# A nanobody against the carrier domain of lepA

Our target is the carrier domain of lepA, a hybrid PKS-NRPS synthetase from Aspergillus flavus. The site we are looking at combines helices and loops, with leucines and valines lying among charged side chains and exposed backbone groups.

Here is the target: EGTDVLLRCFAAKLEAMLSLATNSVNVNMPLLDIGVDSLLAVEIRQWFLTKLYVDIPVLKVLSGDTVVEICAEAIQKF

And here is the starting design, a nanobody of 119 residues: QVQLQESGGGLVQAGGSLRLSCAASGITISGKLVAWYRQTPGKQRERIAIITIGGKAYYVDSVKGRFTISRDDAKNTMYLQMNSLIPEDTAVYYCNLIEATDYDAINFWGRGTQVTVSS

Computed backbone of the complex, before any changes:
Amino acid sequence: EGTDVLLRCFAAKLEAMLSLATNSVNVNMPLLDIGVDSLLAVEIRQWFLTKLYVDIPVLKVLSGDTVVEICAEAIQKF
Amino acid sequence: QVQLQESGGGLVQAGGSLRLSCAASGITISGKLVAWYRQTPGKQRERIAIITIGGKAYYVDSVKGRFTISRDDAKNTMYLQMNSLIPEDTAVYYCNLIEATDYDAINFWGRGTQVTVSS
Repeated sequence: EGTDVLLRCFAAKLEAMLSLATNSVNVNMPLLDIGVDSLLAVEIRQWFLTKLYVDIPVLKVLSGDTVVEICAEAIQKF
Repeated sequence: QVQLQESGGGLVQAGGSLRLSCAASGITISGKLVAWYRQTPGKQRERIAIITIGGKAYYVDSVKGRFTISRDDAKNTMYLQMNSLIPEDTAVYYCNLIEATDYDAINFWGRGTQVTVSS
């Protein structure tokens, strides 16, 4: 479904930004545990704005949410 | 003027404990994220612990179960309790305060405190 496609795309984006191995991101892991910091949080906000035209605020990216939770919010706002 | 001042660093034997403190002045820590980083010579600064605005703490695997980050907003101070120290924990430790909005994040950094763990 569309959720699965978004999860894979966002996970791949995180892998690229953090120089992680392909398919290494666990989508049930908090973004903070994956290694997202404040600079990446701004880039992640911009990624959602440009790809989906949805605003996922920097505060939300840094909230402790997982990849799944962030993607669920993005779909809700889509 | 914003200042973050770390204290509590020093020399400790392997297996020992230290408690780092970081007192903030010129800014309140309430409503902000608090984090600890460390840096060894020749390596990039690594975030080892963070507390979100919601109060949840997150740790890198190398310190999970041994380190505990905490905050006392009334005292405008954040802490790192470091137990079961090993020589690999030797580093300069920096406190970090993150003022995040919907649009950006502003980082404030302490000057760092040396922790040296001897075998």

Every structure and binding effect here is predicted, and none is measured. Residues are numbered sequentially along each chain, without an antibody numbering scheme. A script chooses the mutations, and each variant is built on and compared with the best design so far, which we call the incumbent.

## CDR2 and the target's L32 and S63

We begin in CDR2 with Y58F, which is predicted to strengthen binding greatly. The tyrosine rests against the target's P30, L32, D33 and G64, and hydrogen-bonds to the backbone of G64. Phenylalanine keeps all those neighbours and gives up the bond. A plausible reading is that the hydroxyl costs more to strip of water and accommodate than its bond repays. Y58F is carried forward.

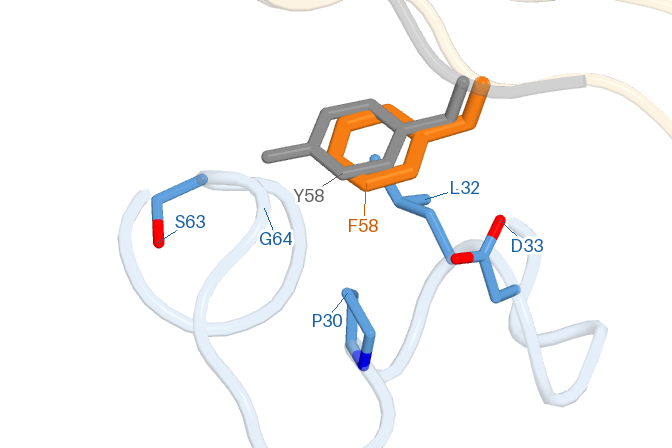
Y58F beside target residues P30, L32, D33, S63 and G64, with the old side chain gray, the new one orange and the target's residues blue. Throughout, dashed lines are the polar contacts of just the one model drawn; only those that persist from model to model count as bonds in the text.

With T52S, also in CDR2, predicted binding is weaker. Threonine lies against the target's S63. Serine stays there and adds a hydrogen bond to that residue's backbone, while the binder's I53 gains contact with the target's L59. Threonine's methyl group may be worth more than these gains, perhaps because it steadies the loop.

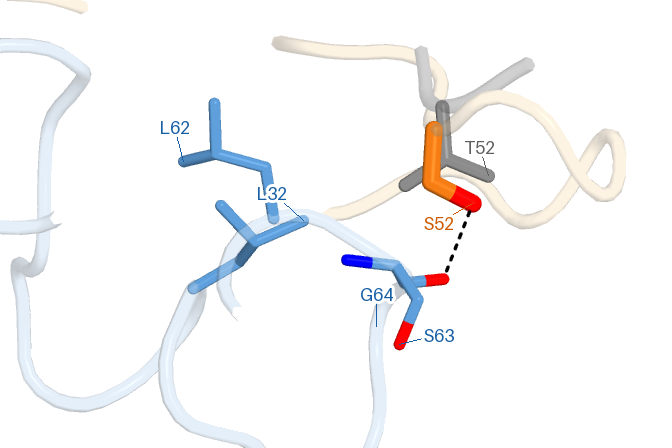
T52S with the target's L32, L62, S63 and G64.

F58V is expected to be a much weaker binder than the incumbent. Valine still reaches the target's L32 and D33, but loses the ring's contacts with P30 and G64. A new hydrogen bond from the binder's K56 to the target's G64 backbone apparently cannot make up the difference, and phenylalanine stays.

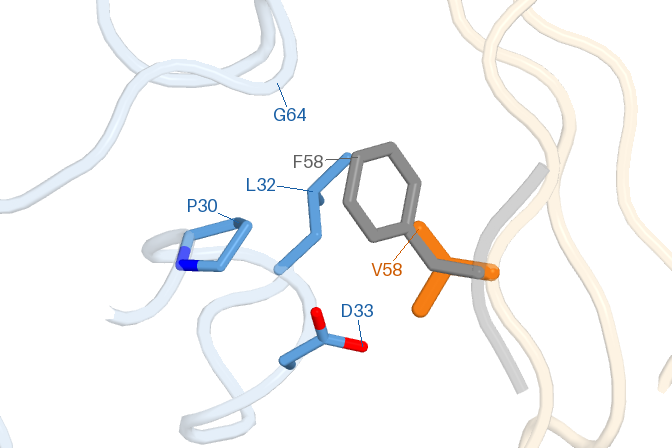
F58V with the target's P30, L32, D33 and G64.

## CDR3 and the target's R45, V58 and L59

Now we move to CDR3, where Y103R makes the modelled interaction much weaker. Tyrosine lies against the target's R45. Arginine instead meets the target's A16 and hydrogen-bonds to the backbone of its L20, in a shifted pose. The binder's T101 loses its backbone bond to the target's L59, and the binder's D102 leaves the target's P57. Repulsion between the two arginines could explain the move.

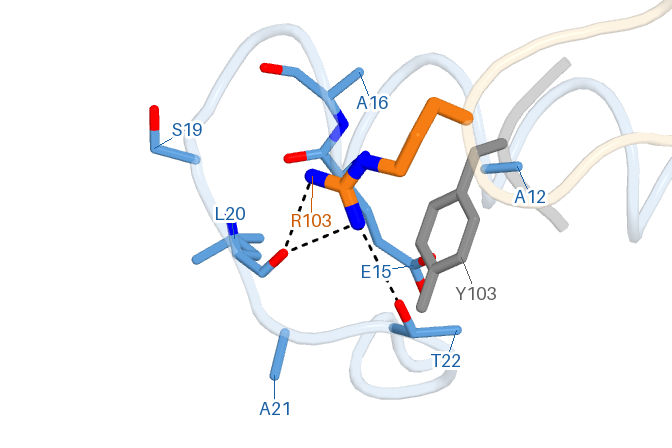
Y103R, with the old binder laid onto the new pose, near target residues including A16, S19 and L20.

Next door, D102Q is computed to be strongly unfavorable. Aspartate sits against the target's P57 and pairs backbone to backbone with its V58. Glutamine keeps both contacts, adds a hydrogen bond to the target's D55 and bonds through its backbone to the target's R45. The pose shifts, but the contacts themselves do not explain the loss.

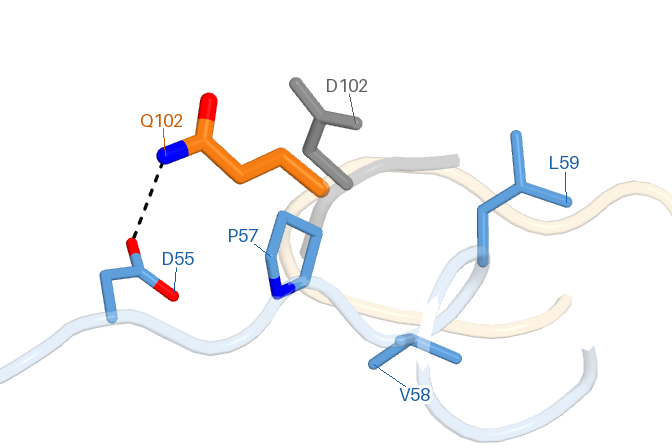
D102Q with the target's D55, P57, V58 and L59.

For A100D, predicted binding is far weaker. Alanine's methyl group touches the target's L59, whereas the aspartate variant cannot be placed reliably on the target, so we have no new contacts to read. The likely difficulty is putting a larger, charged group against a leucine. The incumbent still carries only Y58F.

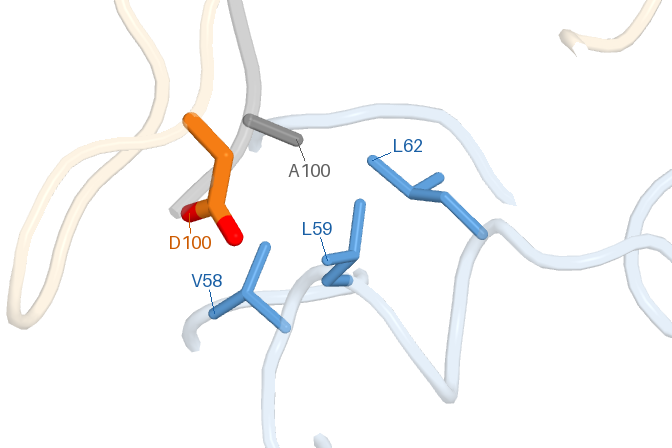
A100D laid onto the earlier design's pose, with the target's V58, L59 and L62.

## CDR2 and the rim of the interface

Back in CDR2, Y59W leaves predicted binding about the same. Tyrosine only grazes the target's D33, and tryptophan does no more. The larger ring seems to find no extra surface to cover, and the mutation is not kept.

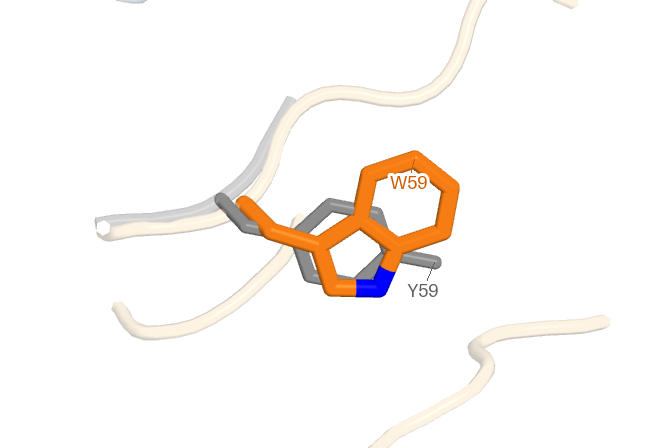
Y59W, with no target residue close enough to be drawn.

F58S is expected to bind about as well as the incumbent. Serine gives up the ring's contacts with the target's P30 and G64, stays against L32 and hydrogen-bonds to D33. Meanwhile, the binder's L33 settles against the target's L62. These gains may offset the missing ring in a way that valine, with no hydroxyl, does not. The incumbent keeps F58, but we learn that an aromatic residue is not the only option here.

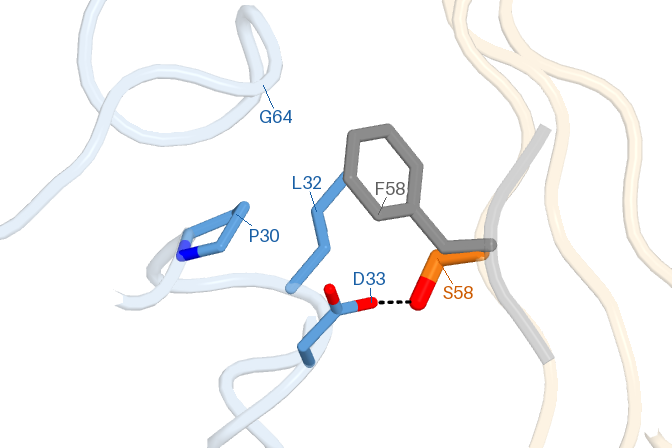
F58S with the target's P30, L32, D33 and G64.

The mutation G54D, in the same loop, is computed to be roughly neutral. Glycine has no lasting contact with the target, and aspartate merely brushes the target's S63. The new charge can probably remain in water, costing and gaining little. Glycine stays.

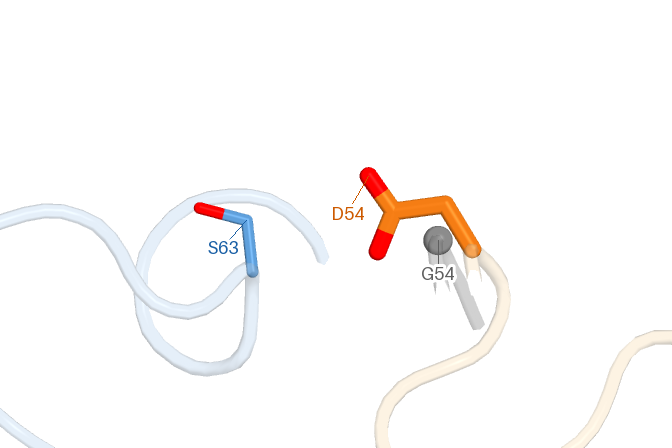
G54D beside the target's S63.

With A57M, the modelled interaction gets stronger. Neither alanine nor methionine at this CDR2 position holds a steady contact with the target, so the contacts offer no explanation. An indirect effect on the loop that carries the binder's F58 is possible, though that is a guess. A57M joins Y58F in the incumbent.

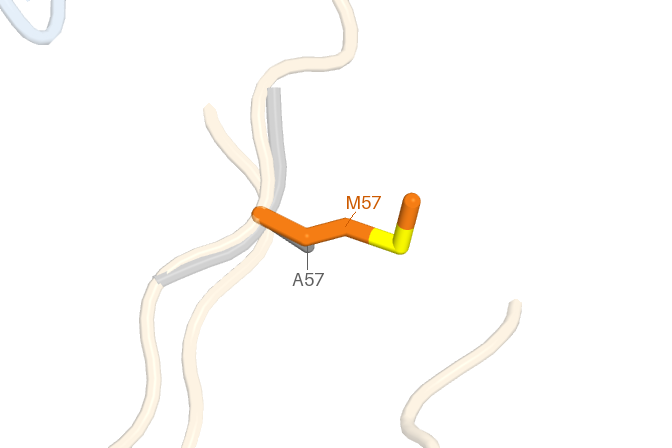
A57M, with no target residue near enough to appear.

## CDR3 at the target's S38, and the CDR2 rim

N107D, in CDR3, is predicted to strengthen binding. Asparagine hydrogen-bonds to the target's S38, and aspartate keeps the same partner. The two side chains are similar in size, but a charged carboxylate is generally a better hydrogen-bond acceptor than an amide, which may account for the gain. The incumbent now carries A57M, Y58F and N107D.

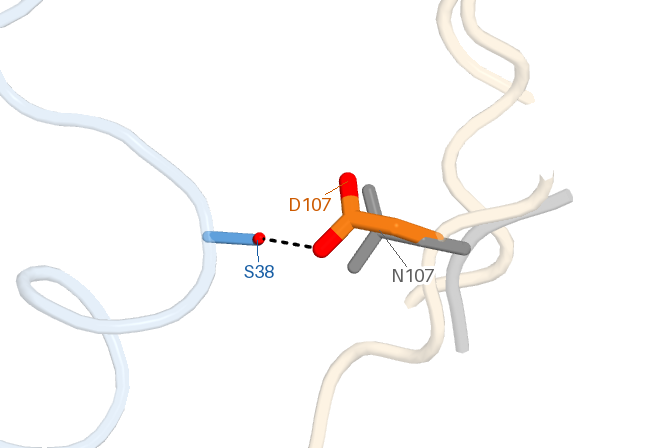
N107D beside the target's S38.

Returning to CDR2, we find predicted binding essentially unchanged by M57T. Threonine, like methionine, makes no persistent contact with the target. Whatever distinguishes methionine from alanine here, it does not seem to require a long, nonpolar side chain. M57 remains.

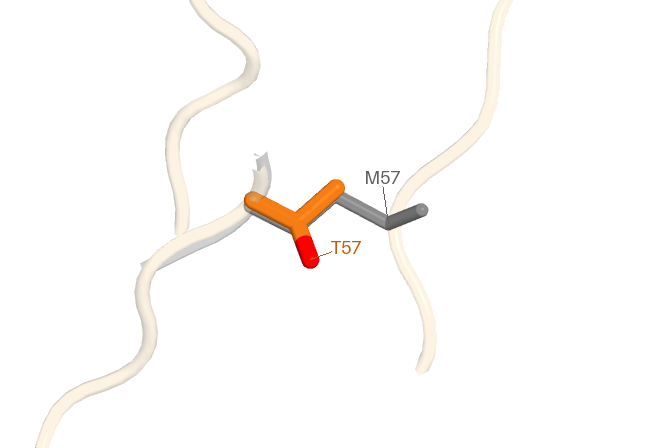
M57T, with no target residue within drawing range.

## CDR3 along the target's V42 and D55 to V58

D104G makes little difference to the modelled interaction. Aspartate only skims the target's V42 and V58, and the same is true of glycine. This suggests that the side chain contributes little overall, and the incumbent is unchanged.

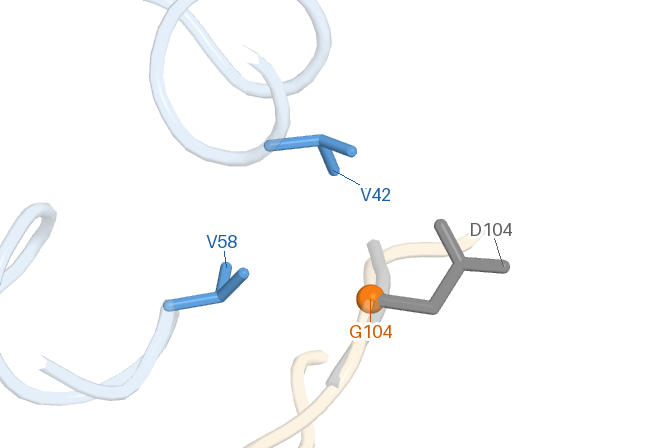
D104G with the target's V42 and V58.

The D102H variant is expected to be about as strong a binder as the incumbent. Histidine preserves aspartate's contact with the target's P57 and the backbone bond to its V58, and it also leans on and hydrogen-bonds to the target's D55. Recall that glutamine, on an earlier incumbent, reaches D55 too. In neither case does that extra bond bring stronger predicted binding, and D102 stays.

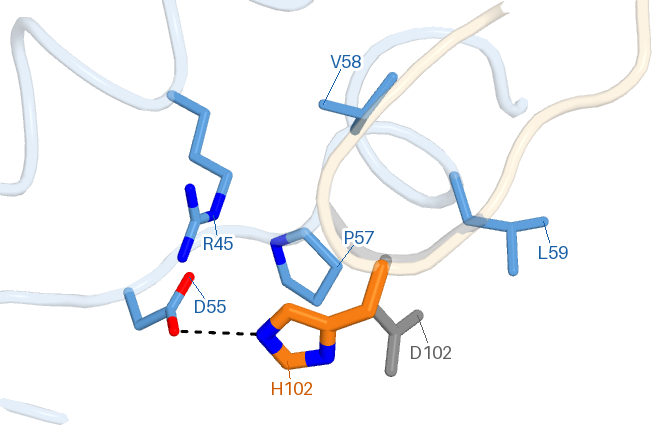
D102H with the target's R45, D55, P57, V58 and L59.

## The edges of the three loops

In CDR2, Y59M has no appreciable effect on predicted binding. Tyrosine's glancing contact with the target's D33 disappears, and methionine finds no regular partner. Together with the tryptophan variant, this suggests that the position matters little to the interface. The incumbent keeps its tyrosine.

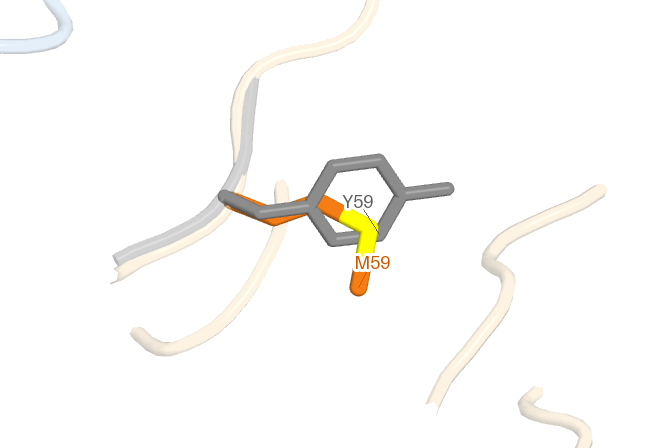
Y59M, with no target residue close enough to show.

In CDR1, L33A is computed to be unfavorable. The binder's leucine makes only light contact with the target's L62 in the incumbent, and alanine loses even that. Leucine may help shield this nonpolar spot from water, or support the neighbouring binder loops. It is retained.

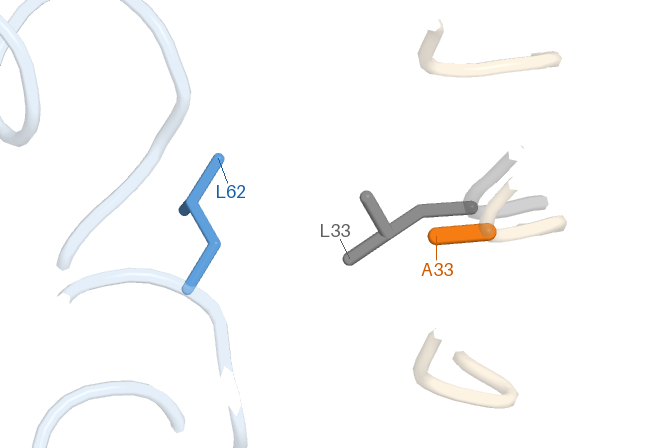
L33A beside the target's L62.

In CDR3, D104P is predicted to weaken binding greatly. Aspartate's faint contacts with the target's V42 and V58 vanish, but look also at what happens along the loop. The binder's T101 and D102 lose their backbone bonds to the target's L59 and V58, and D102 comes away from the target's P57. The binder's I53 picks up a contact with the target's L59, apparently without compensating. Since glycine is tolerated at position 104, the probable cause is proline's constrained backbone, which may keep the loop from taking the shape it needs.

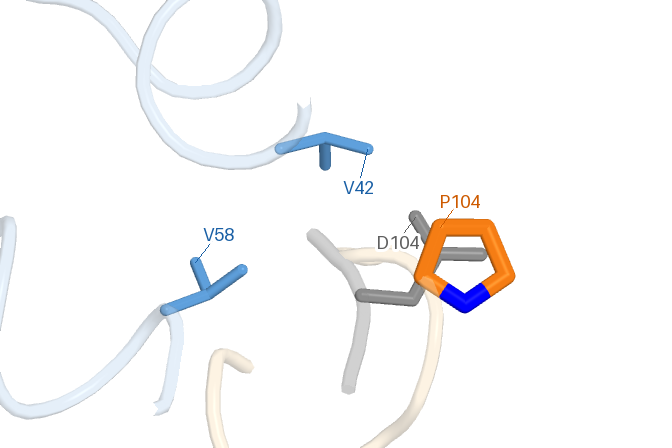
D104P with the target's V42 and V58.

## The interface as a whole

The best design overall carries A57M, Y58F and N107D. It is expected to be a much stronger binder than the starting nanobody, and its interface is predicted with confidence.

Here is its sequence: QVQLQESGGGLVQAGGSLRLSCAASGITISGKLVAWYRQTPGKQRERIAIITIGGKMFYVDSVKGRFTISRDDAKNTMYLQMNSLIPEDTAVYYCNLIEATDYDAIDFWGRGTQVTVSS

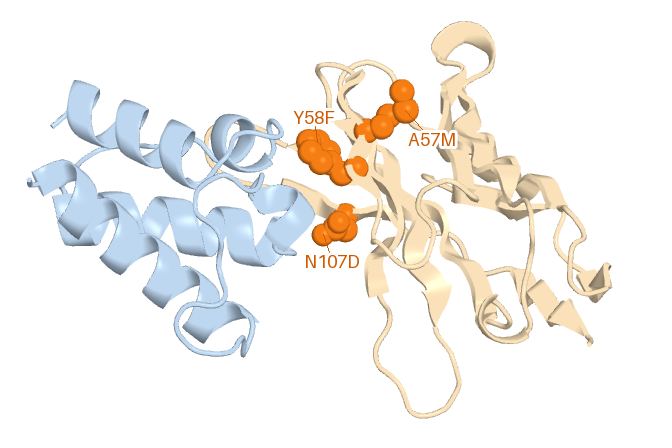
The whole final complex, with the target pale blue, the binder pale orange and the side chains that differ from the start as orange spheres.

So what does this target want from a binder? In CDR2, the predictions favor phenylalanine at position 58, covering the target's P30, L32 and G64. Serine does about as well through different contacts, while tyrosine and valine do far less well. They favor threonine over serine at binder position 52, against the target's S63, and leucine over alanine at position 33 in CDR1. At binder position 57 they favor methionine, with threonine comparable, for reasons the contacts do not reveal. The binder's I50 also rests on the target's L32, and its framework R47 bonds to the backbone of the target's L32 and V36, though neither is tested by mutation.

In CDR3, the predictions favor a loop that pairs the backbone of positions 101 and 102 with the target's L59 and V58. Around that pairing they favor a small, nonpolar alanine at 100 against the target's L59, aspartate or histidine at 102, tyrosine at 103 against the target's R45, and aspartate at 107 bonding to the target's S38. They argue against aspartate at 100, glutamine at 102, arginine at 103 and proline at 104, and they are largely indifferent to the changes tried at CDR2 positions 54 and 59. Across the site, the predictions favor preserving the nonpolar fit and the backbone pairing over simply adding hydrogen bonds.